Client: A methionine on one of the target's strands sits beneath all three CDR loops of my nanobody. The target is a T9SS type A sorting domain-containing protein from Flavobacterium.

Target sequence: MWARNAIPRYRVRMNNINKEELITNPTSFSLYPNPAVTAVTLSYSLELEGATLEIYDLTGRNITKKALSSADKEVTLSIDSYPAGMYMLVVKQADAMLWQHKLIIK

Starting nanobody: QVQLVESGGGSVQAGGSLRLSCAASGQTSVIYALGWFRQAPGKEREGVAALQVLFEKPYYADSVKGRFTVSLDNAKNTVYLQMNSLKPEDTALYYCAADLRVSRLPLDPNEYDYWGQGTQVTVSA

In silico complex, binder last:
């Protein structure tokens, strides 16, 4: 049965529900430019609210935290005040990491 | 969801070497750090070595510095612990663990979300 049914398949909780819908609606992220000089843009697709964009330095110190709206498709951050170097950009939701990526600031 | 499988444990005489492996599967792209922990009978689990994945930054307990090396094979989603100059005091059950949160305490077992089942290392005098 599982197989099928109707539309959303997913269920399970049967249906399941929300977990399976999250699996079938992919969350995606891309970051540009990288290296970046004065600004960086995260292009994203989120299904749920409550996600945040965070930037960390190499020691693990959080330098920036910004809420992401699922209604938007991108966010641009000014980074011209940040020292040149390597950083980690992270997207979190409910304390769970959704995505991580190196960010090189020149 | 992340699954971790350790291998490479065994018995060796003092002064010997072993290499442990930890293969990660599942949502491995969201792992912030992979850590090695150990627990001897009657003792608490303690951090041995860890690797922050994105930058490949290693961390070591003082007791193993210079003897153990942690490394990562990204293509295989596998972290290794090369253990050289082994001592009887290194005898323990060794665990691999994954931290999916950004933690500044890489050798603290409470910061790790997923755990393997462990592999035994026994070092005889």
């Amino acid at each position: 049965m599982w197989a099928r049914n109707a539309i959303p398949r997913y269920r399970v909780r049967m249906n399941n529900i929300n977990k399976e819908e999250l699996i079938t609606n992919p969350t995606s992220f891309s970051l540009y430019p990288n290296p970046a000089v004065t600004a960086v843009t995260l292009s994203y697709s989120l299904e749920l609210e409550g996600a945040t964009l965070e930037i960390y330095d190499l020691t693990g110190r959080n330098i920036t935290k910004k809420a992401l709206s699922s209604a938007d498709k991108e966010v641009t951050l000014s980074i011209d005040s940040y020292p040149a170097g390597m950083y980690m950009l992270v997207v979190k939701q409910a304390d769970a990491m959704l995505w991580q990526h190196k960010l090189i600031i020149k | 969801q992340v699954q971790l499988v350790e291998s490479g444990g065994g018995s060796v005489q003092a002064g010997g070497s072993l290499r442990l492996s930890c293969a990660a599967s599942g949502q491995t792209s969201v792992i912030y750090a992979l850590g090695w922990f150990r627990q001897a009978p009657g003792k608490e689990r303690e951090g041995v070595a860890a690797l922050q994945v994105l930058f490949e930054k290693p961390y070591y307990a003082d007791s193993v510095k210079g003897r153990f090396t942690v490394s990562l094979d990204n293509a295989k989603n596998t972290v290794y612990l090369q253990m050289n100059s082994l001592k009887p005091e290194d005898t323990a059950l060794y665990y691999c663990a994954a931290d999916l949160r950004v933690s500044r305490l890489p050798l603290d077992p409470n910061e790790y979300d997923y755990w393997g089942q462990g592999t035994q290392v026994t070092v005889s005098a």

Consultant: That is target Met88, numbering each chain sequentially rather than by an antibody scheme. Binder Tyr32, Leu54, Phe55 and Val102 gather around it, while binder Ser29 and Ile31 make backbone hydrogen bonds to target Gln100. All structures and binding outcomes here are computed predictions, not measurements.

Client: For the first round, is Gln27Met a gain, a loss or neutral for binding?

Consultant: A large predicted loss. Binder Gln27 in CDR1 has no stable contact with the target, yet with methionine there the nanobody cannot be placed reliably. The contacts don't explain why.

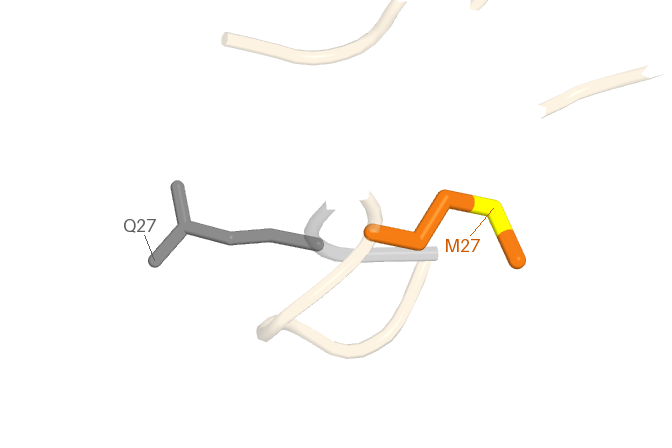
Gln27Met overlaid on the parent pose, with the old side chain gray and the new one orange; target residues, blue in close-ups, are too distant to appear. Throughout, dashed lines are the polar contacts of just the one model drawn; the text goes by what most predictions agree on, which may be fewer bonds.

Client: Would you classify Leu34Val as affinity-enhancing, affinity-reducing or neutral?

Consultant: Strongly affinity-reducing, as modelled. Binder Leu34 in CDR1 has no lasting target contact, and the variant has no dependable binding position. A shorter side chain might change how the loop is supported.

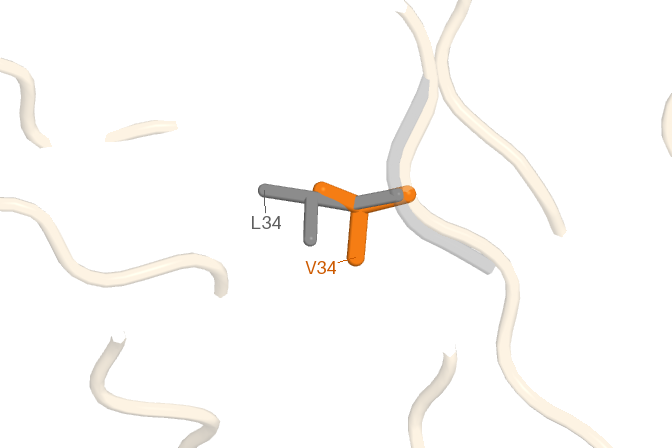
Leu34Val overlaid on the parent pose, with no target residue near enough to draw.

Client: Does Tyr32Ala improve binding, or is it a liability?

Consultant: It's a predicted liability. The ring of binder Tyr32 in CDR1 rests against target Met88 and Met97, and with alanine the placement becomes uncertain. Methionines pack well against aromatic rings, and a methyl group probably offers them too little surface.

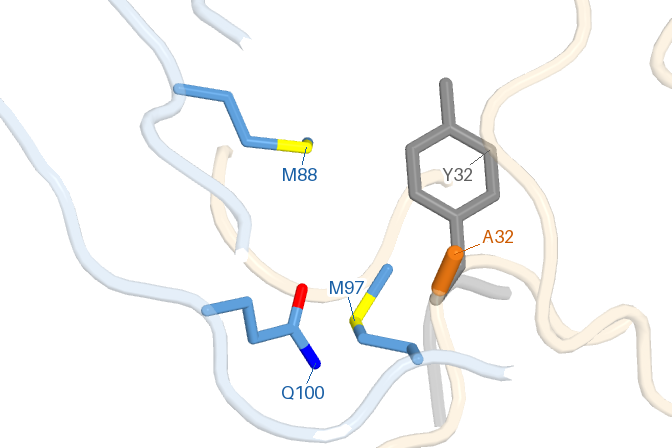
Tyr32Ala beside target Met88, Met97 and Gln100.

Client: Any binding penalty from Arg101Ile?

Consultant: Yes, a heavy computed penalty. Binder Arg101 in CDR3 only grazes target Asp95, and the isoleucine variant forms no convincing complex. Losing a positive charge near that acid may matter, though so faint a contact is a thin explanation.

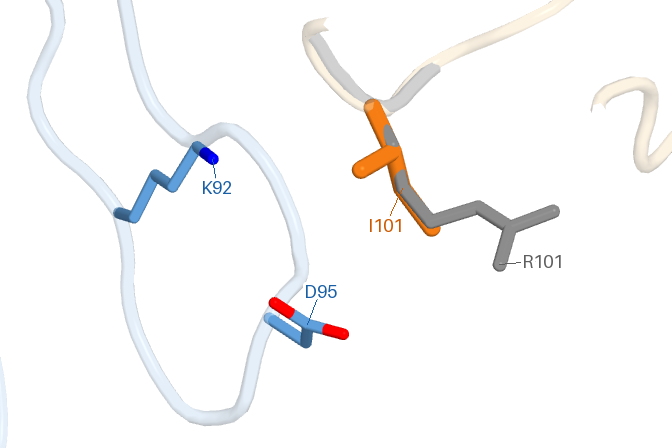
Arg101Ile overlaid on the parent pose, near target Lys92 and Asp95.

Client: Which direction does affinity move with Lys57Leu?

Consultant: Upward, in the prediction, so Leu57 enters the parent sequence. Binder Lys57 in CDR2 hydrogen-bonds to the backbone of target Leu58, whereas leucine packs against that residue, plausibly a better match for its hydrocarbon side chain. The nanobody also shifts: its Val102 gains target Gly60, and its Tyr32 leaves target Met97.

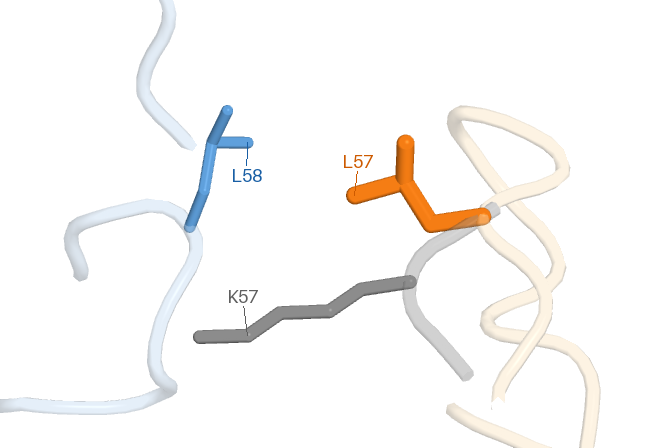
Lys57Leu next to target Leu58.

Client: On that parent sequence, how would you label Arg104Asp: gain, loss or neutral?

Consultant: A large modelled loss. Binder Arg104 in CDR3 lies against target Gly60 and Arg61, putting like charges close together. Aspartate might seem the natural partner, yet it leaves no trustworthy pose. Arginine's reach and packing may count for more than the repulsion.

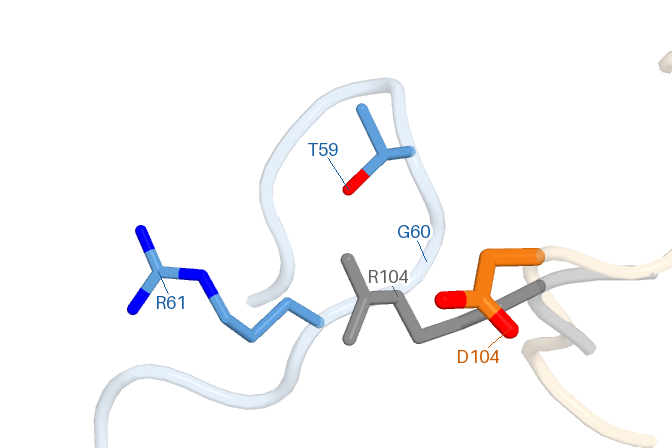
Arg104Asp overlaid on the parent pose, with target Thr59, Gly60 and Arg61.

Client: And how does Arg104Ser classify?

Consultant: Affinity-reducing by prediction, though less severely. The pose moves, and serine merely brushes target Thr59 where arginine covers target Gly60 and Arg61. Both short replacements fare worse, which suggests that length matters here.

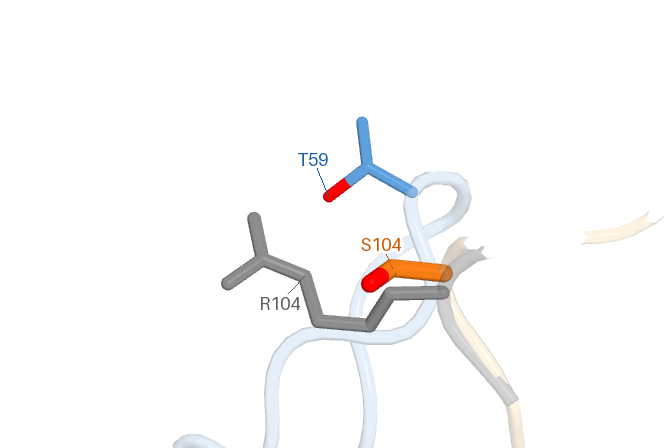
Arg104Ser near target Thr59, with the parent overlaid on the new pose.

Client: Do Leu57Val and Ser103Gly together improve binding, or are they a liability?

Consultant: A liability, as computed. Binder Val57 loses leucine's hold on target Leu58, and Gly103 in CDR3 loses serine's light touch on target Thr59 and Gly60. In the shifted pose, binder Val102 leaves target Gly60, and binder Arg104 no longer sits charge to charge with target Arg61. Shorter reach or a floppier loop could be responsible, but this round cannot separate them.

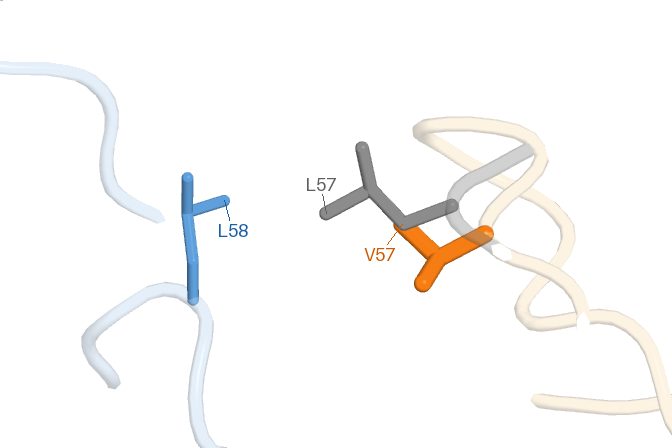
Leu57Val beside target Leu58.

Client: Any penalty from Val102Phe?

Consultant: Yes, a large one is predicted. Binder Val102 in CDR3 nestles among target Tyr56, Gly60 and Met88, while the phenylalanine variant finds no reliable fit. The ring is hydrophobic too, but probably too bulky for that space.

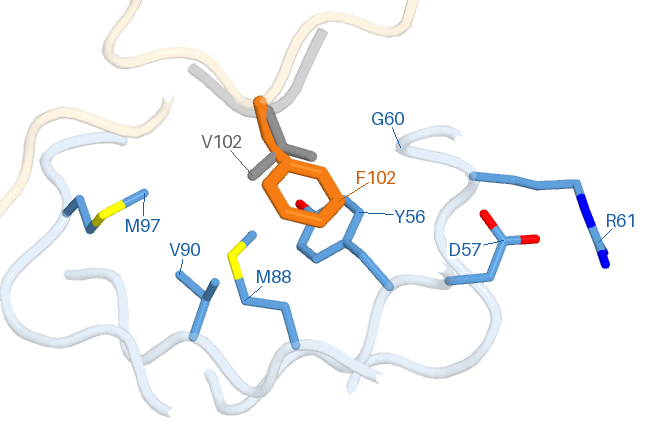
Val102Phe overlaid on the parent pose, among target residues including Tyr56, Gly60, Met88 and Val90.

Client: Where does affinity go with Leu57Tyr plus Arg104Tyr?

Consultant: Sharply downward, in the model. Binder Leu57 normally meets target Leu58, and Arg104 meets target Gly60 and Arg61; with both tyrosines, the arrangement is uncertain. Rigid rings may fit poorly, but neither mutation can be blamed alone.

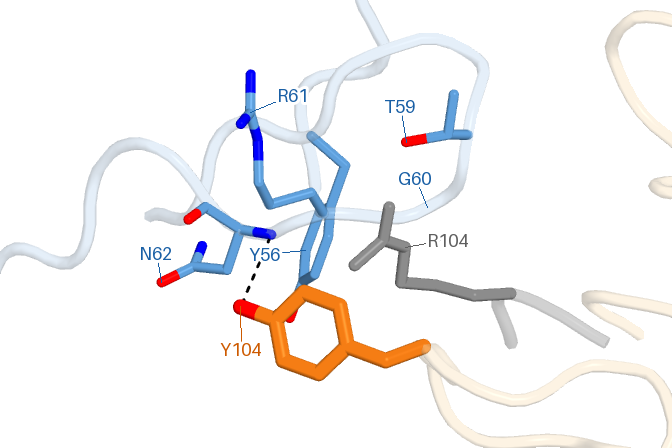
Arg104Tyr with target Tyr56, Thr59, Gly60, Arg61 and Asn62.

Client: Gain, loss or neutral for Leu54Ala?

Consultant: A large expected loss. Binder Leu54 in CDR2 spans target Met88, His101 and Lys102, whereas alanine reaches only Met88. The nanobody moves, and its Tyr32 and Val102 both lose that methionine. Leucine's bulk seems to help seat the neighboring loops as well.

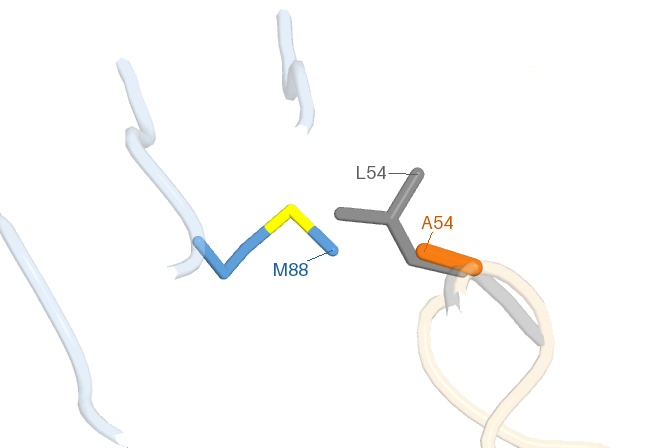
Leu54Ala beside target Met88, with the parent overlaid on the new pose.

Client: With Leu57 in the parent sequence, is Leu34Val affinity-enhancing, affinity-reducing or neutral?

Consultant: Affinity-enhancing in this prediction, and it is carried forward. Where binder Leu34 has no regular partner, Val34 packs against target Trp2 in an altered pose. Binder framework residue Ala24 also meets that tryptophan, whose broad ring suits nonpolar neighbors. Binder Val30 and Leu54 gain target Gln100, although Ser29 loses its backbone hydrogen bond there. The same mutation does badly in the starting sequence, so its effect apparently depends on position 57, perhaps through the pose.

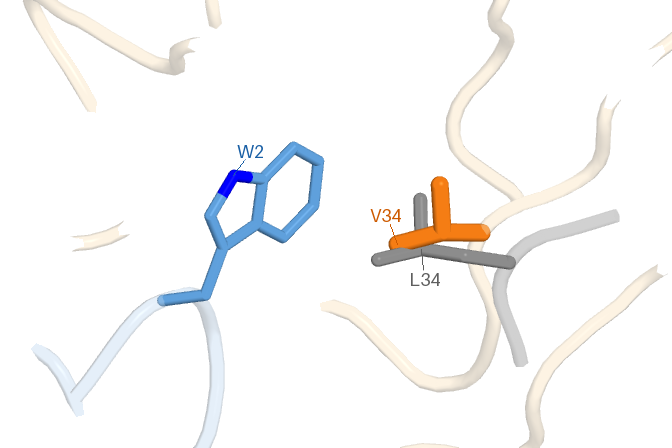
Leu34Val next to target Trp2.

Client: Is Ile31Pro an improvement or a liability?

Consultant: A serious predicted liability. Binder Ile31 in CDR1 touches target Trp2 and hydrogen-bonds through its backbone to target Gln100; with proline, no credible complex emerges. Proline lacks an amide hydrogen and restricts the backbone, either of which could disrupt that bond.

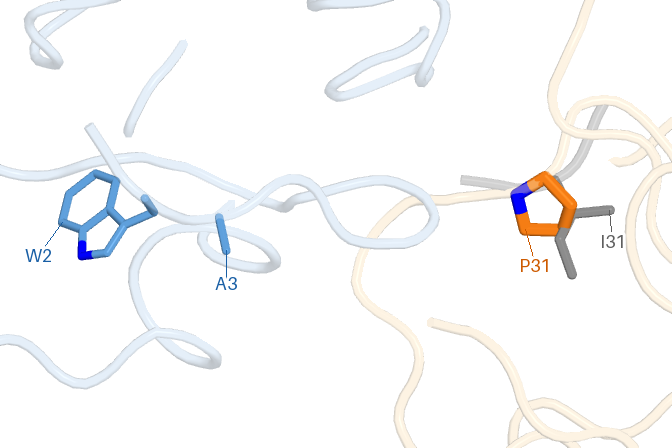
Ile31Pro with target Trp2 and Ala3.

Client: Any binding penalty from Gln27Met with Leu54Val?

Consultant: Yes, a steep modelled penalty. Binder position 27 trades packing against target Ala6 for a glancing contact with target Thr24. Binder Val54 keeps target Met88, Gln100 and Lys102 but lacks leucine's contacts with target Arg4 and His101. Elsewhere, binder Val30 gains target Trp99, and binder Arg104 loses target Arg61. The shortening at 54 echoes the alanine result, though either mutation could contribute.

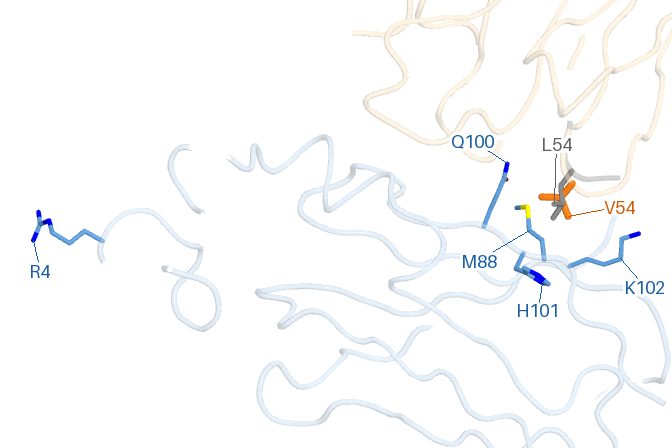
Leu54Val among target Arg4, Met88, Gln100, His101 and Lys102.

Client: Which way does affinity move with Thr28Ala and Leu54Thr?

Consultant: Far downward, as computed. Binder Thr28 in CDR1 leans on target Arg9, while alanine only skims target Trp2. Binder Thr54 keeps target Met88 and Lys102 and hydrogen-bonds to Gln100, but gives up Arg4 and His101. As the pose changes, binder Val30 loses target Leu98 and Gln100, and binder Val102 loses target Met88. The new polar bond apparently cannot repay the packing this pair loses.

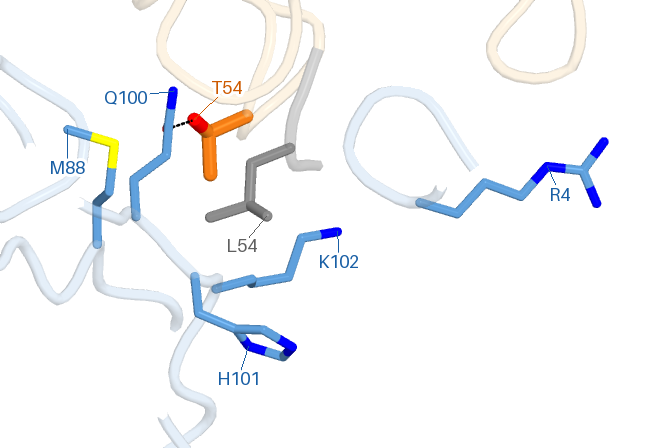
Leu54Thr among target Arg4, Met88, Gln100, His101 and Lys102.

Client: How would you label Gln27Met with Asp99Leu: gain, loss or neutral?

Consultant: A predicted gain, and both join the parent sequence. Binder position 27 moves from target Ala6 to Trp2, a favorable pairing of methionine and aromatic ring. Binder framework Asn74 gains hydrogen bonds to the backbone of target Met1 and Trp2 and packs against Ala3, while binder Arg104 loses target Arg61. Binder position 99 in CDR3 has no persistent target contact before or after, so any effect is probably indirect. Neither mutation earns the credit alone, especially as the other Gln27Met variants fare badly.

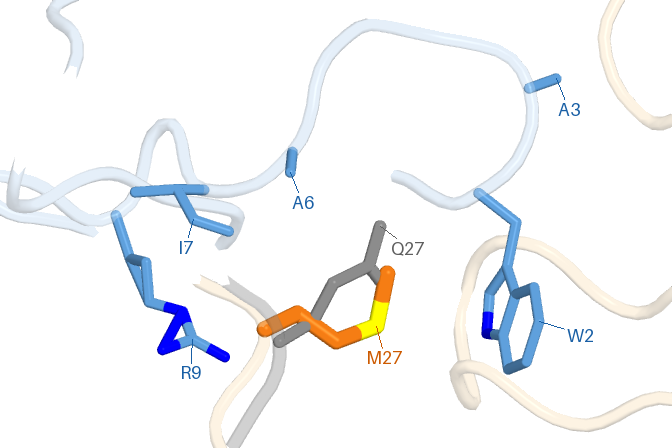
Gln27Met with target Trp2, Ala3, Ala6, Ile7 and Arg9.

Client: Which design is best overall?

Consultant: The one carrying Gln27Met, Leu34Val, Lys57Leu and Asp99Leu. It is predicted to bind far better than the start, with a confidently modelled interface.

Final sequence: QVQLVESGGGSVQAGGSLRLSCAASGMTSVIYAVGWFRQAPGKEREGVAALQVLFELPYYADSVKGRFTVSLDNAKNTVYLQMNSLKPEDTALYYCAALLRVSRLPLDPNEYDYWGQGTQVTVSA

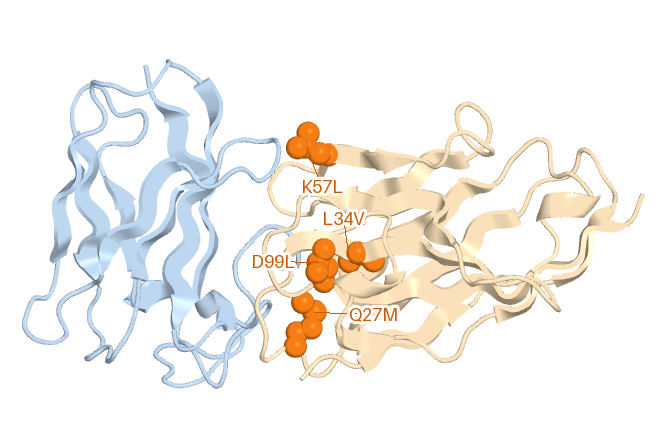
The whole final complex, with the target pale blue, the binder pale orange and the side chains that differ from the start as orange spheres.

Client: So what does this target want from a binder?

Consultant: The predictions favor nonpolar cover over two areas. Around target Met88, that means an aromatic ring at binder position 32, a full-length leucine at 54 and a compact valine at 102, alongside Phe55, which no round tests. Nearby, leucine at binder 57 suits target Leu58, and a long arginine at binder 104 reaches target Thr59 and Gly60.

The other area is target Trp2, surrounded by binder Met27, Ile31, Val34 and Val53 and framework Ala24, Leu72 and Val79. Binder Asn74 and Asn77 add hydrogen bonds to the target's N-terminus, and the backbone of binder Ile31 holds target Gln100.

The predictions disfavor trimming binder positions 32, 54 or 104, a bulky ring at 102, proline at 31 and isoleucine at 101. They do not reward an opposite charge at 104 at the expense of packing, and they favor Val34 and Met27 only in the company of other mutations.